Reshaping a nanobody against an Acinetobacter DUF2314 protein

A small protein surface that mixes charged, polar and hydrophobic groups poses a problem of compensation. A binder must strip water from it and replace what the water provided, offering partners to buried charges and polar atoms while fitting closely against the nonpolar ones. Here that surface belonged to a DUF2314 domain-containing protein from Acinetobacter, and the binder was a nanobody (VHH) of 121 residues.

Target sequence: MYSLLDCIAQNNEHPTTFHIPDAEDIAQLKVGDFAKIVFLYDETVHTPHGVPVNSERMWIKITEINNSEFKGELDNEPNNKKLSLGMDIKFETKHICNVNFN

Starting nanobody: QVQLVETGGGSVQAGDSLTLSCAASERIDSFDELGWYRQVPGKEREPVAALFLSTGFANYADSVEGRFTISRDNAKNTMYLRMSSLKPEDTAVYYCAAERKVPGGKREPYWGQGTQVTVSS

Predicted complex (target, then binder):
Amino acid sequence: MYSLLDCIAQNNEHPTTFHIPDAEDIAQLKVGDFAKIVFLYDETVHTPHGVPVNSERMWIKITEINNSEFKGELDNEPNNKKLSLGMDIKFETKHICNVNFN
Amino acid sequence: QVQLVETGGGSVQAGDSLTLSCAASERIDSFDELGWYRQVPGKEREPVAALFLSTGFANYADSVEGRFTISRDNAKNTMYLRMSSLKPEDTAVYYCAAERKVPGGKREPYWGQGTQVTVSS
Repeated sequence: MYSLLDCIAQNNEHPTTFHIPDAEDIAQLKVGDFAKIVFLYDETVHTPHGVPVNSERMWIKITEINNSEFKGELDNEPNNKKLSLGMDIKFETKHICNVNFN
Repeated sequence: QVQLVETGGGSVQAGDSLTLSCAASERIDSFDELGWYRQVPGKEREPVAALFLSTGFANYADSVEGRFTISRDNAKNTMYLRMSSLKPEDTAVYYCAAERKVPGGKREPYWGQGTQVTVSS
């Protein structure tokens, strides 16, 4: 089981150590662009090198945009076996910690 | 391109403390993971400490747990390894590392040049 970090709330709590995109950059996102999302895990998972982690920041290739709601496909290989490359992910503007324009 | 430059290595006595610095040419928070590795001649490079930037979780090798601390200063684009209670077996070349995931399923690892730490008994 996983959840998504509220990156706006995290930025408010840690403004010098956790950055988020400008609202202008988020507003320019289109289908085919990428958004970086922080996945939070209920339990520790391990990297291929055996390092325990309880979160991962991964890119989503955007497939749908409806106002502040997004759908996309997971674009990085996750360490959490309950996730898979290409999996459909729903997220909101508040979950975005970085953008990449295709 | 990302450059990582270690400083702070040197020779110390057992029981001393030493802090390594690693200056990055990009913002530290642009990476997903930060880390320190070490290598003794004739052995494989081994992980020492890792810092996962999404939540600030830090992990340490068993041999350094409780003695070493990884940290960062985003304003200076620098990560650190504070080493206390140093032992002769901590003698190694220490490498800082940073990594981020990029679109297309790829990872971009970056390594520093290494700095020697020598601990005498």

All structures here were predicted, and every effect on binding was a computed judgment of the modelled interface, with nothing measured. Residues are numbered sequentially along each chain, without an antibody numbering scheme, and substitutions always refer to the binder. Each round altered the parent, meaning the best design up to then. The starting nanobody could not be placed on the target with confidence.

Carrying p.Leu53Arg + p.Ser54Gly in CDR2, the binder of the first round was predicted to be impaired in binding relative to its parent. The pair traded a hydrophobic side chain for a charged one and removed a hydroxyl next door. Neither design had a reliable placement, so no contact could explain the decline, and both substitutions were dropped.

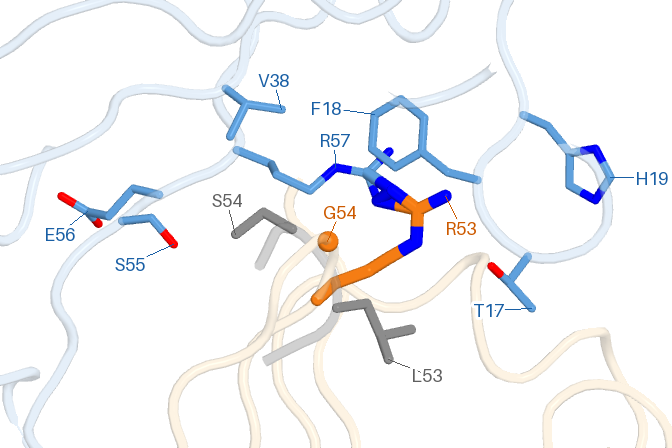
The p.Leu53Arg + p.Ser54Gly site near target Phe18, Val38, Ser55 and Arg57, with old side chains gray, new ones orange and target residues blue. Here and below, any dashes link polar atoms that lie close in one sampled model; the description keeps to bonds found in a majority of the models.

Next, p.Lys101Arg in CDR3 was evaluated, and the computed call was neutral. Arginine kept the positive charge while spreading it over a broader group. The docking remained uncertain with either residue, and lysine stayed.

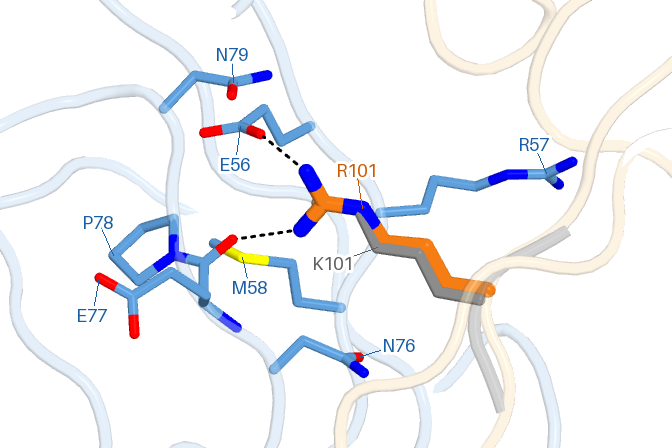
The p.Lys101Arg site with target Glu56, Met58 and Asn76.

Adding p.Asp32Tyr in CDR1 was expected to make binding weaker. A small carboxylate gave way to a large neutral ring, but with no trustworthy model of either complex, the loss could not be traced to a target partner. Aspartate was retained.

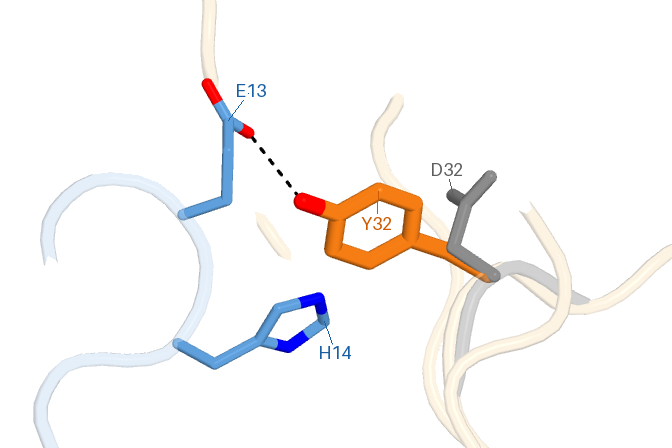
The p.Asp32Tyr site with target Glu13 and His14, the old binder laid onto the new pose.

The p.Val102Leu + p.Pro109Tyr variant, set against the parent, was predicted to be a far stronger binder. For the first time the complex had a confident geometry. In CDR3, the backbone of Leu102 hydrogen-bonded to target Asn76, and Tyr109 lay against target His49. Tyrosine offers a flat face suited to a histidine ring, and replacing proline may also have freed the loop to adopt a better shape. The credit could not be divided between the two substitutions, and both passed into the new parent.

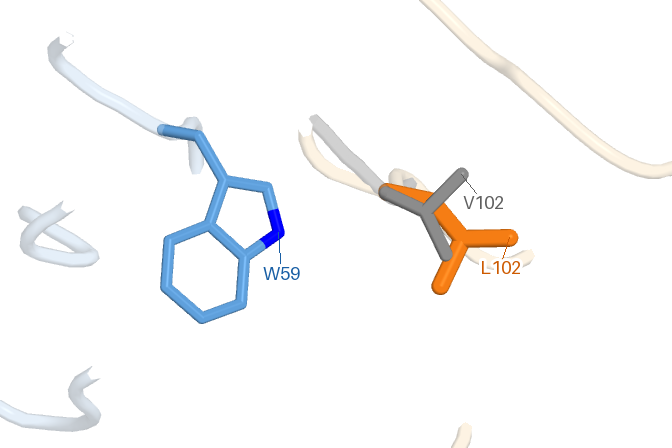
The p.Val102Leu site with target Trp59.

With p.Phe52Tyr in CDR2, modelled binding was greatly impaired. Binder Phe52 had rested on target Val51 and Val53, and tyrosine kept both while also reaching target Thr47. Elsewhere, however, binder Lys106 lost its backbone hydrogen bond to target Asn76, binder Arg107 its bond to target Asn79, and binder Trp111 its packing on target His49. Accommodating the extra hydroxyl may have shifted the nanobody enough to loosen these other attachments. Phenylalanine stayed.

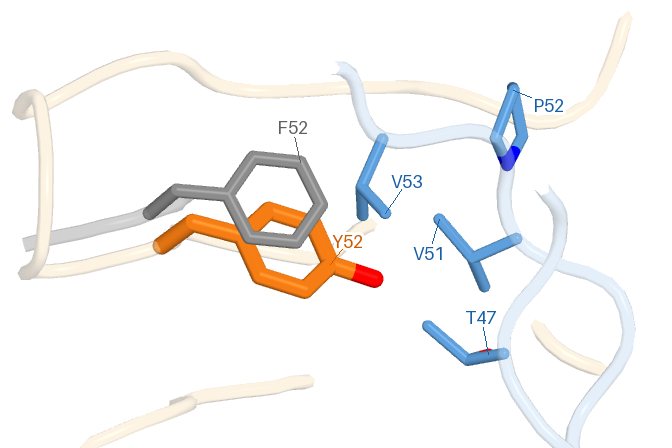
The p.Phe52Tyr site with target Thr47, Val51, Pro52 and Val53.

For p.Gly104Leu in CDR3, the computed call was favorable. Glycine had offered only a backbone hydrogen bond to target Asp75. Leucine preserved it and added packing against target Phe34, so the gain plausibly came from covering an aromatic surface without sacrificing the polar link. The backbone of binder Lys101 also gained a bond to target Lys36, while binder Arg107 lost one to the backbone of target Glu77. This variant became the parent.

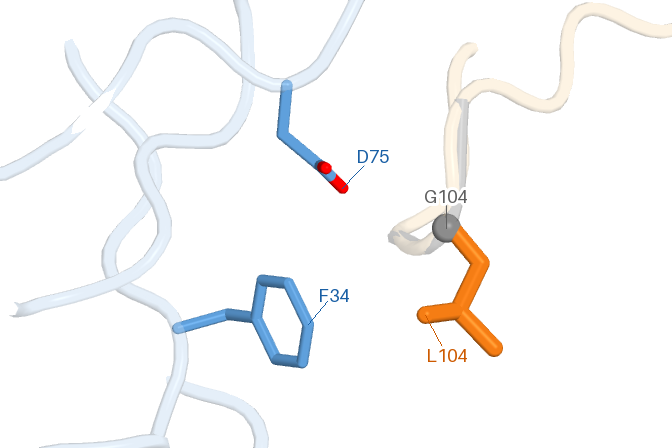
The p.Gly104Leu site with target Phe34 and Asp75.

Adding p.Gly105Tyr was predicted to leave binding about the same. This CDR3 position kept its backbone bonding to target Asp75, and the new ring leaned on target Asp75 and Leu85. The backbone of binder Thr55 gained a bond to target Gln10, but binder Asn59 left target Pro52 and the bond from binder Lys101 to target Lys36 disappeared. Gains and losses may have cancelled, and glycine was kept.

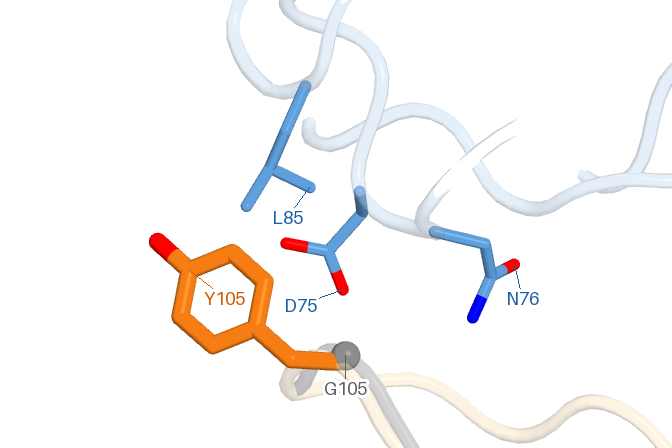
The p.Gly105Tyr site with target Asp75, Asn76 and Leu85.

The p.Lys106Arg variant was an equivalent binder in the prediction. Both residues met target Asn76 through a backbone hydrogen bond, which either could supply, so the exchange probably offered the target nothing new. The parent was unchanged.

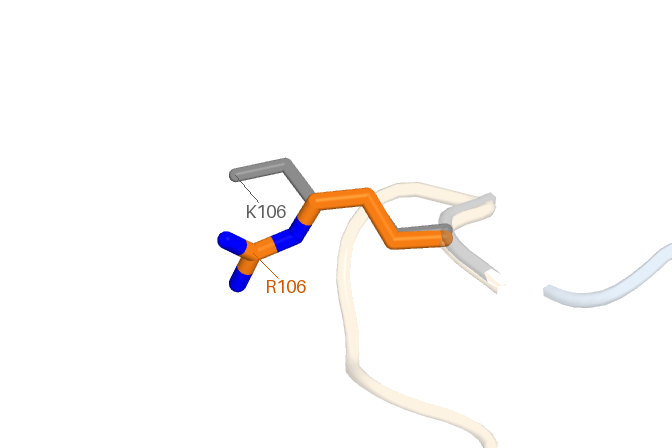
The p.Lys106Arg site, with no target residue close enough to be drawn.

Carrying p.Thr55Ser in CDR2, the binder was severely impaired in predicted binding. Threonine had only grazed target Gln10, Leu40 and Ser55, whereas serine made a backbone hydrogen bond to target Gln10. Yet binder Arg107 lost its hold on target Pro48 and Asn79, and binder Lys101 its bond to target Lys36. The local contacts did not explain so large a cost for one methyl group, though the branched threonine may have steadied the loop. It was retained.

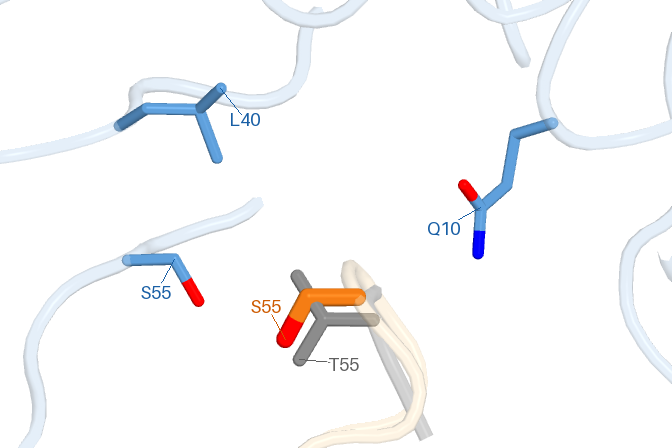
The p.Thr55Ser site with target Gln10, Leu40 and Ser55.

When p.Arg27Tyr in CDR1 was assessed, the computed effect was neutral. Arginine had merely brushed target His19, and tyrosine found no lasting partner. The position seemed too peripheral for this change of chemistry to matter, and arginine remained.

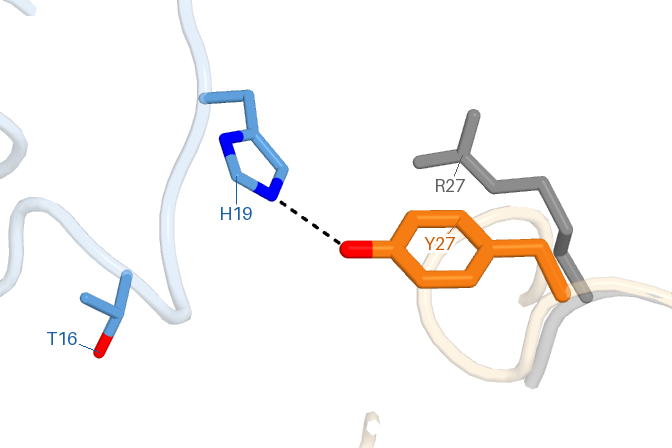
The p.Arg27Tyr site with target Thr16 and His19.

Adding p.Pro103Ile + p.Arg107Leu was expected to weaken binding greatly. Binder Pro103 had nestled against target Phe34, Trp59 and Asn100, while binder Arg107 had packed on target Pro48 and hydrogen-bonded to target Asn79. The variant docked differently, with Ile103 making no persistent contact and Leu107 lying on target Trp59. Proline both restrains a loop and stacks well on aromatic rings, and leucine cannot replace arginine's side-chain hydrogen bonds. Either loss could have upset CDR3, and the pair was discarded.

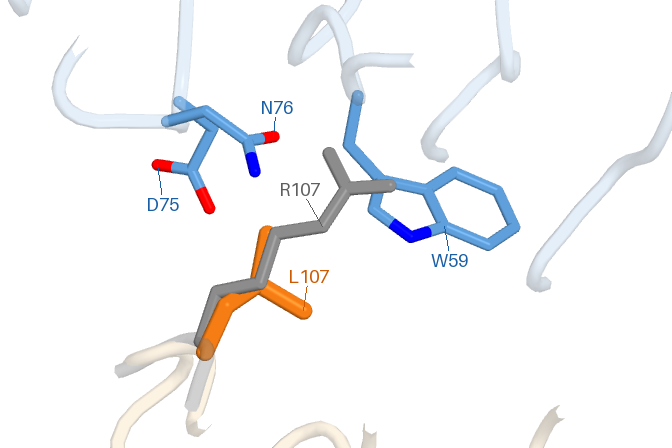
The p.Arg107Leu site with target Trp59, Asp75 and Asn76, the old binder laid onto the new pose.

Set against the parent, the p.Leu102Tyr variant was modelled as an equally strong binder. The backbone bond to target Asn76 persisted, and the ring added no contact of its own, although binder Asp32 gained some packing on target Arg57. This position appeared to tolerate either large side chain, and leucine stayed.

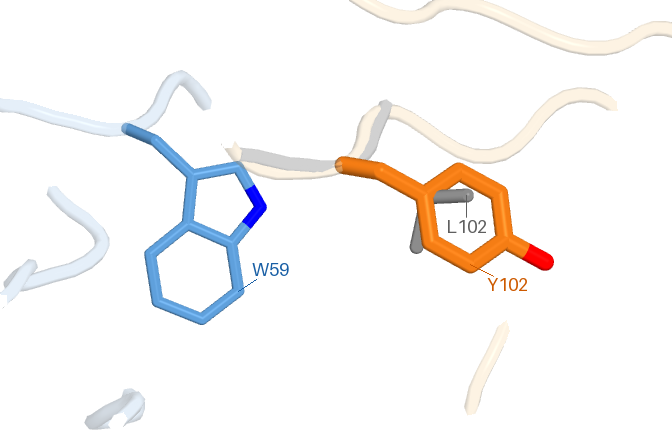
The p.Leu102Tyr site with target Trp59.

With p.Asp32Val, predicted binding was badly impaired. In the parent, binder Asp32 formed salt bridges with both Lys36 and Arg57 of the target. Valine could pair with neither, and the complex no longer had a dependable placement. This suggested that the carboxylate helped fix the whole nanobody in position, and the substitution was rejected.

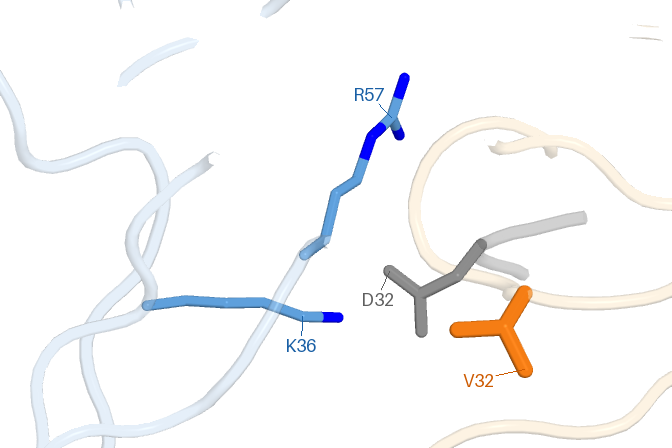
The p.Asp32Val site with target Lys36 and Arg57.

The pair p.Phe52Leu + p.Ser54Leu drew an unfavorable computed call. Leu52 kept the contact with target Val53 but lost target Val51, which binder Ala50 now touched. Binder Ser54 had packed on target Val38 and Arg57 and hydrogen-bonded to target Ser55. Leucine there instead met target Leu5, Gln10, Phe18 and Val38, with a backbone bond to Gln10. The added hydrophobic contact did not yield a better design, though the cost could have arisen at either position. Neither substitution was kept.

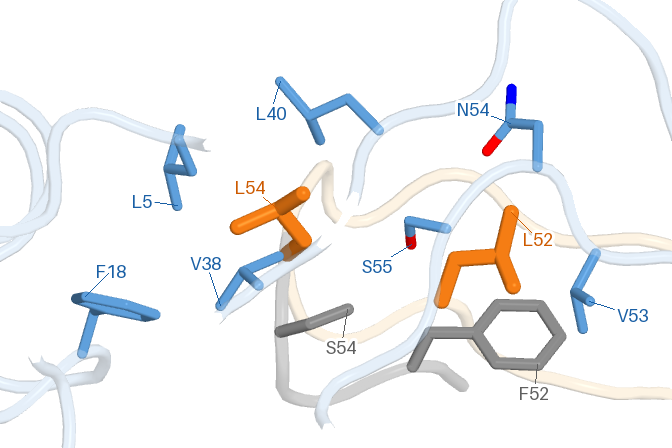
The p.Phe52Leu + p.Ser54Leu sites with target Leu5, Phe18, Val38 and Val53.

Adding p.Asp32Asn was predicted to make binding much weaker. Asparagine is nearly the same shape as aspartate but carries no charge, and the salt bridges gave way to hydrogen bonds with target Lys36 and the backbone of target Arg57. Binder Ser54 and Arg107 picked up bonds to target Gln10 and Glu77 respectively, while contacts from binder Phe52 to target Val51, binder Lys101 to target Lys36 and binder Arg107 to target Pro48 were lost. Shape and polarity apparently could not stand in for negative charge, so aspartate remained.

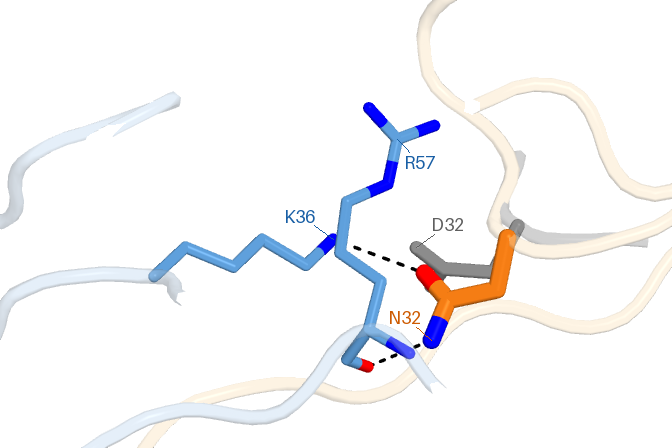
The p.Asp32Asn site with target Lys36 and Arg57.

The p.Ser54Met + p.Arg107Tyr variant was a far weaker binder by prediction. Methionine packed on target Phe18, Val38 and Arg57 but gave up the hydrogen bond to target Ser55. Tyrosine bonded to the backbone of target Glu77 in place of arginine's contacts with target Pro48 and Asn79, and binder Lys106 lost its link to target Asn76. Crowding in CDR2 and a loosened CDR3 were both plausible causes, and the pair was set aside.

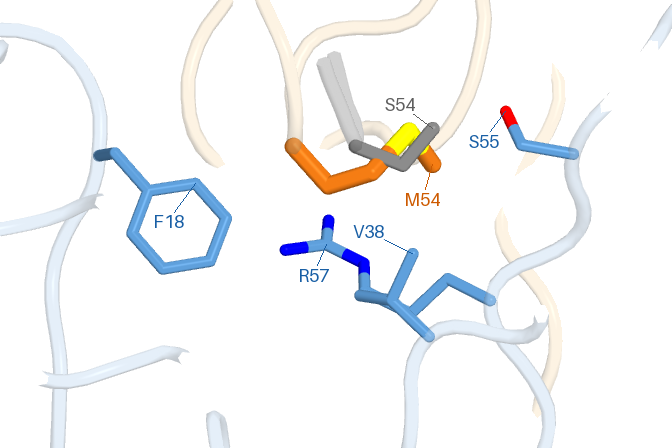
The p.Ser54Met site with target Phe18, Val38, Ser55 and Arg57.

Carrying p.Asp32Glu + p.Tyr109Thr, the binder was sharply impaired in modelled binding. The longer glutamate kept a salt bridge to target Lys36 but only packed against target Arg57, and threonine no longer held target His49. Binder Asp29 gained contact with target His19, while binder Phe31 and Arg107 lost hydrogen bonds to target Arg57 and Asn79 respectively. A misplaced charge, a missing ring or both could have been responsible, and the parent stood.

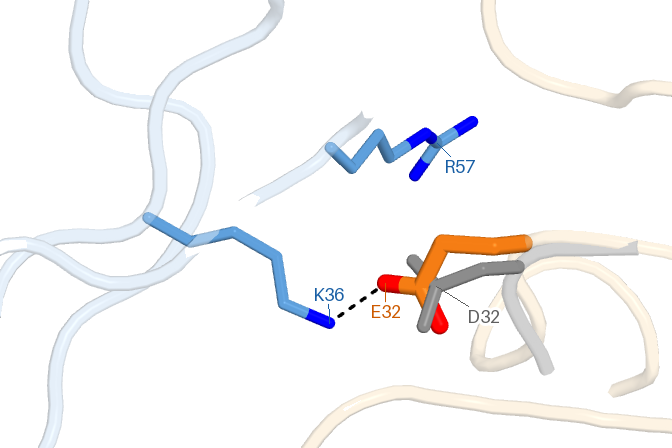
The p.Asp32Glu site with target Lys36 and Arg57.

Evaluated on its own, p.Ser54Gly received a favorable computed call. Glycine surrendered the hydrogen bond to target Ser55 and only lightly touched target Leu5, Gln10, Phe18, Val38 and Arg57. Binder Arg107 gained a salt bridge with target Glu56, while binder Lys101 lost its bond to target Lys36. Removing the side chain may have let CDR2 relax and the nanobody seat better. The same substitution had been part of the unfavorable first round, but there it came with p.Leu53Arg in a parent that lacked a reliable placement. This time it was carried forward.

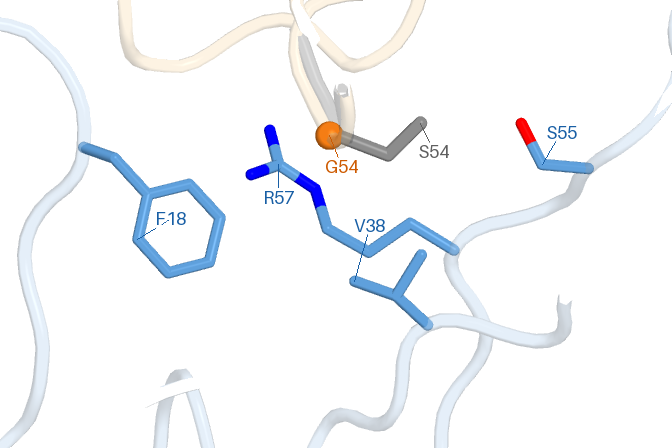
The p.Ser54Gly site with target Phe18, Val38, Ser55 and Arg57.

Adding p.Lys106Arg to this new parent was expected to make no real difference to binding. The backbone bond to target Asn76 was again preserved. Binder Asn59 gained a hydrogen bond to the backbone of target Pro52, and binder Arg107 lost its salt bridge with target Glu56. Lysine was retained.

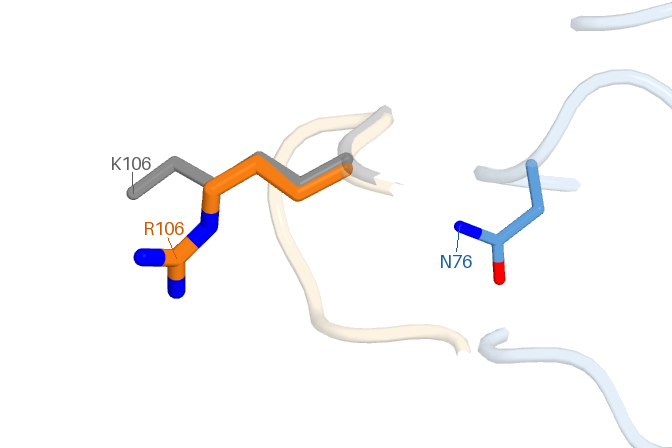
The p.Lys106Arg site with target Asn76.

The best design overall therefore carried p.Ser54Gly + p.Val102Leu + p.Gly104Leu + p.Pro109Tyr. It had a confidently modelled interface and was predicted to bind far better than the starting nanobody.

Final nanobody: QVQLVETGGGSVQAGDSLTLSCAASERIDSFDELGWYRQVPGKEREPVAALFLGTGFANYADSVEGRFTISRDNAKNTMYLRMSSLKPEDTAVYYCAAERKLPLGKREYYWGQGTQVTVSS

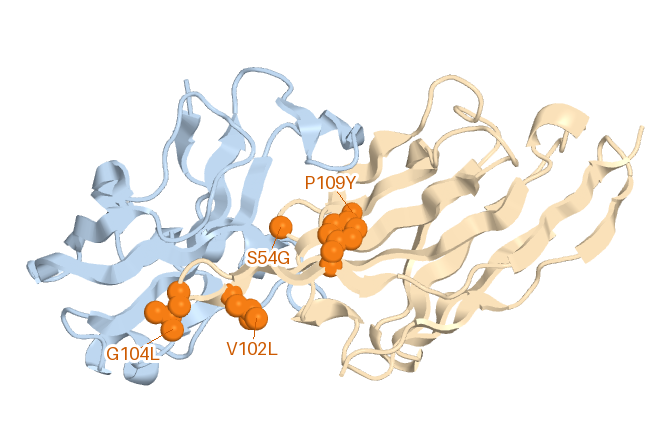
The whole final complex, with the target pale blue, the binder pale orange and the side chains that differ from the start shown as orange spheres.

Taken together, the predictions favored a binder with aspartate at position 32, where one short carboxylate paired with target Lys36 and Arg57. CDR3 carried much of the remaining interface. Its backbone at positions 102 and 104 to 106 hydrogen-bonded to target Asp75 and Asn76, while Pro103 and Leu104 supplied nonpolar cover for target Phe34, the proline also meeting target Trp59. Binder Lys101 and Arg107 offered long, positive side chains to target Glu56, with the arginine also reaching target Pro48 and Asn79. Aromatic rings from binder Tyr109 and the framework residues Tyr37 and Trp111 gathered around target His49. In CDR2, the preferred choices were phenylalanine at 52, glycine at 54 and threonine at 55.

The predictions argued against neutralizing binder position 32, adding a hydroxyl at 52 or trimming the methyl group at 55. Bulky residues at 54, glutamate at 32 and replacements of Pro103, Arg107 or Tyr109 also fared poorly, although each was seen only in combination. Tyrosine at 27, 102 or 105 and arginine at 106 brought no computed benefit. New contacts alone were a poor guide, and the favored designs were those that improved the fit while keeping the charge pairing and the CDR3 hydrogen bonds to target Asp75 and Asn76 in place.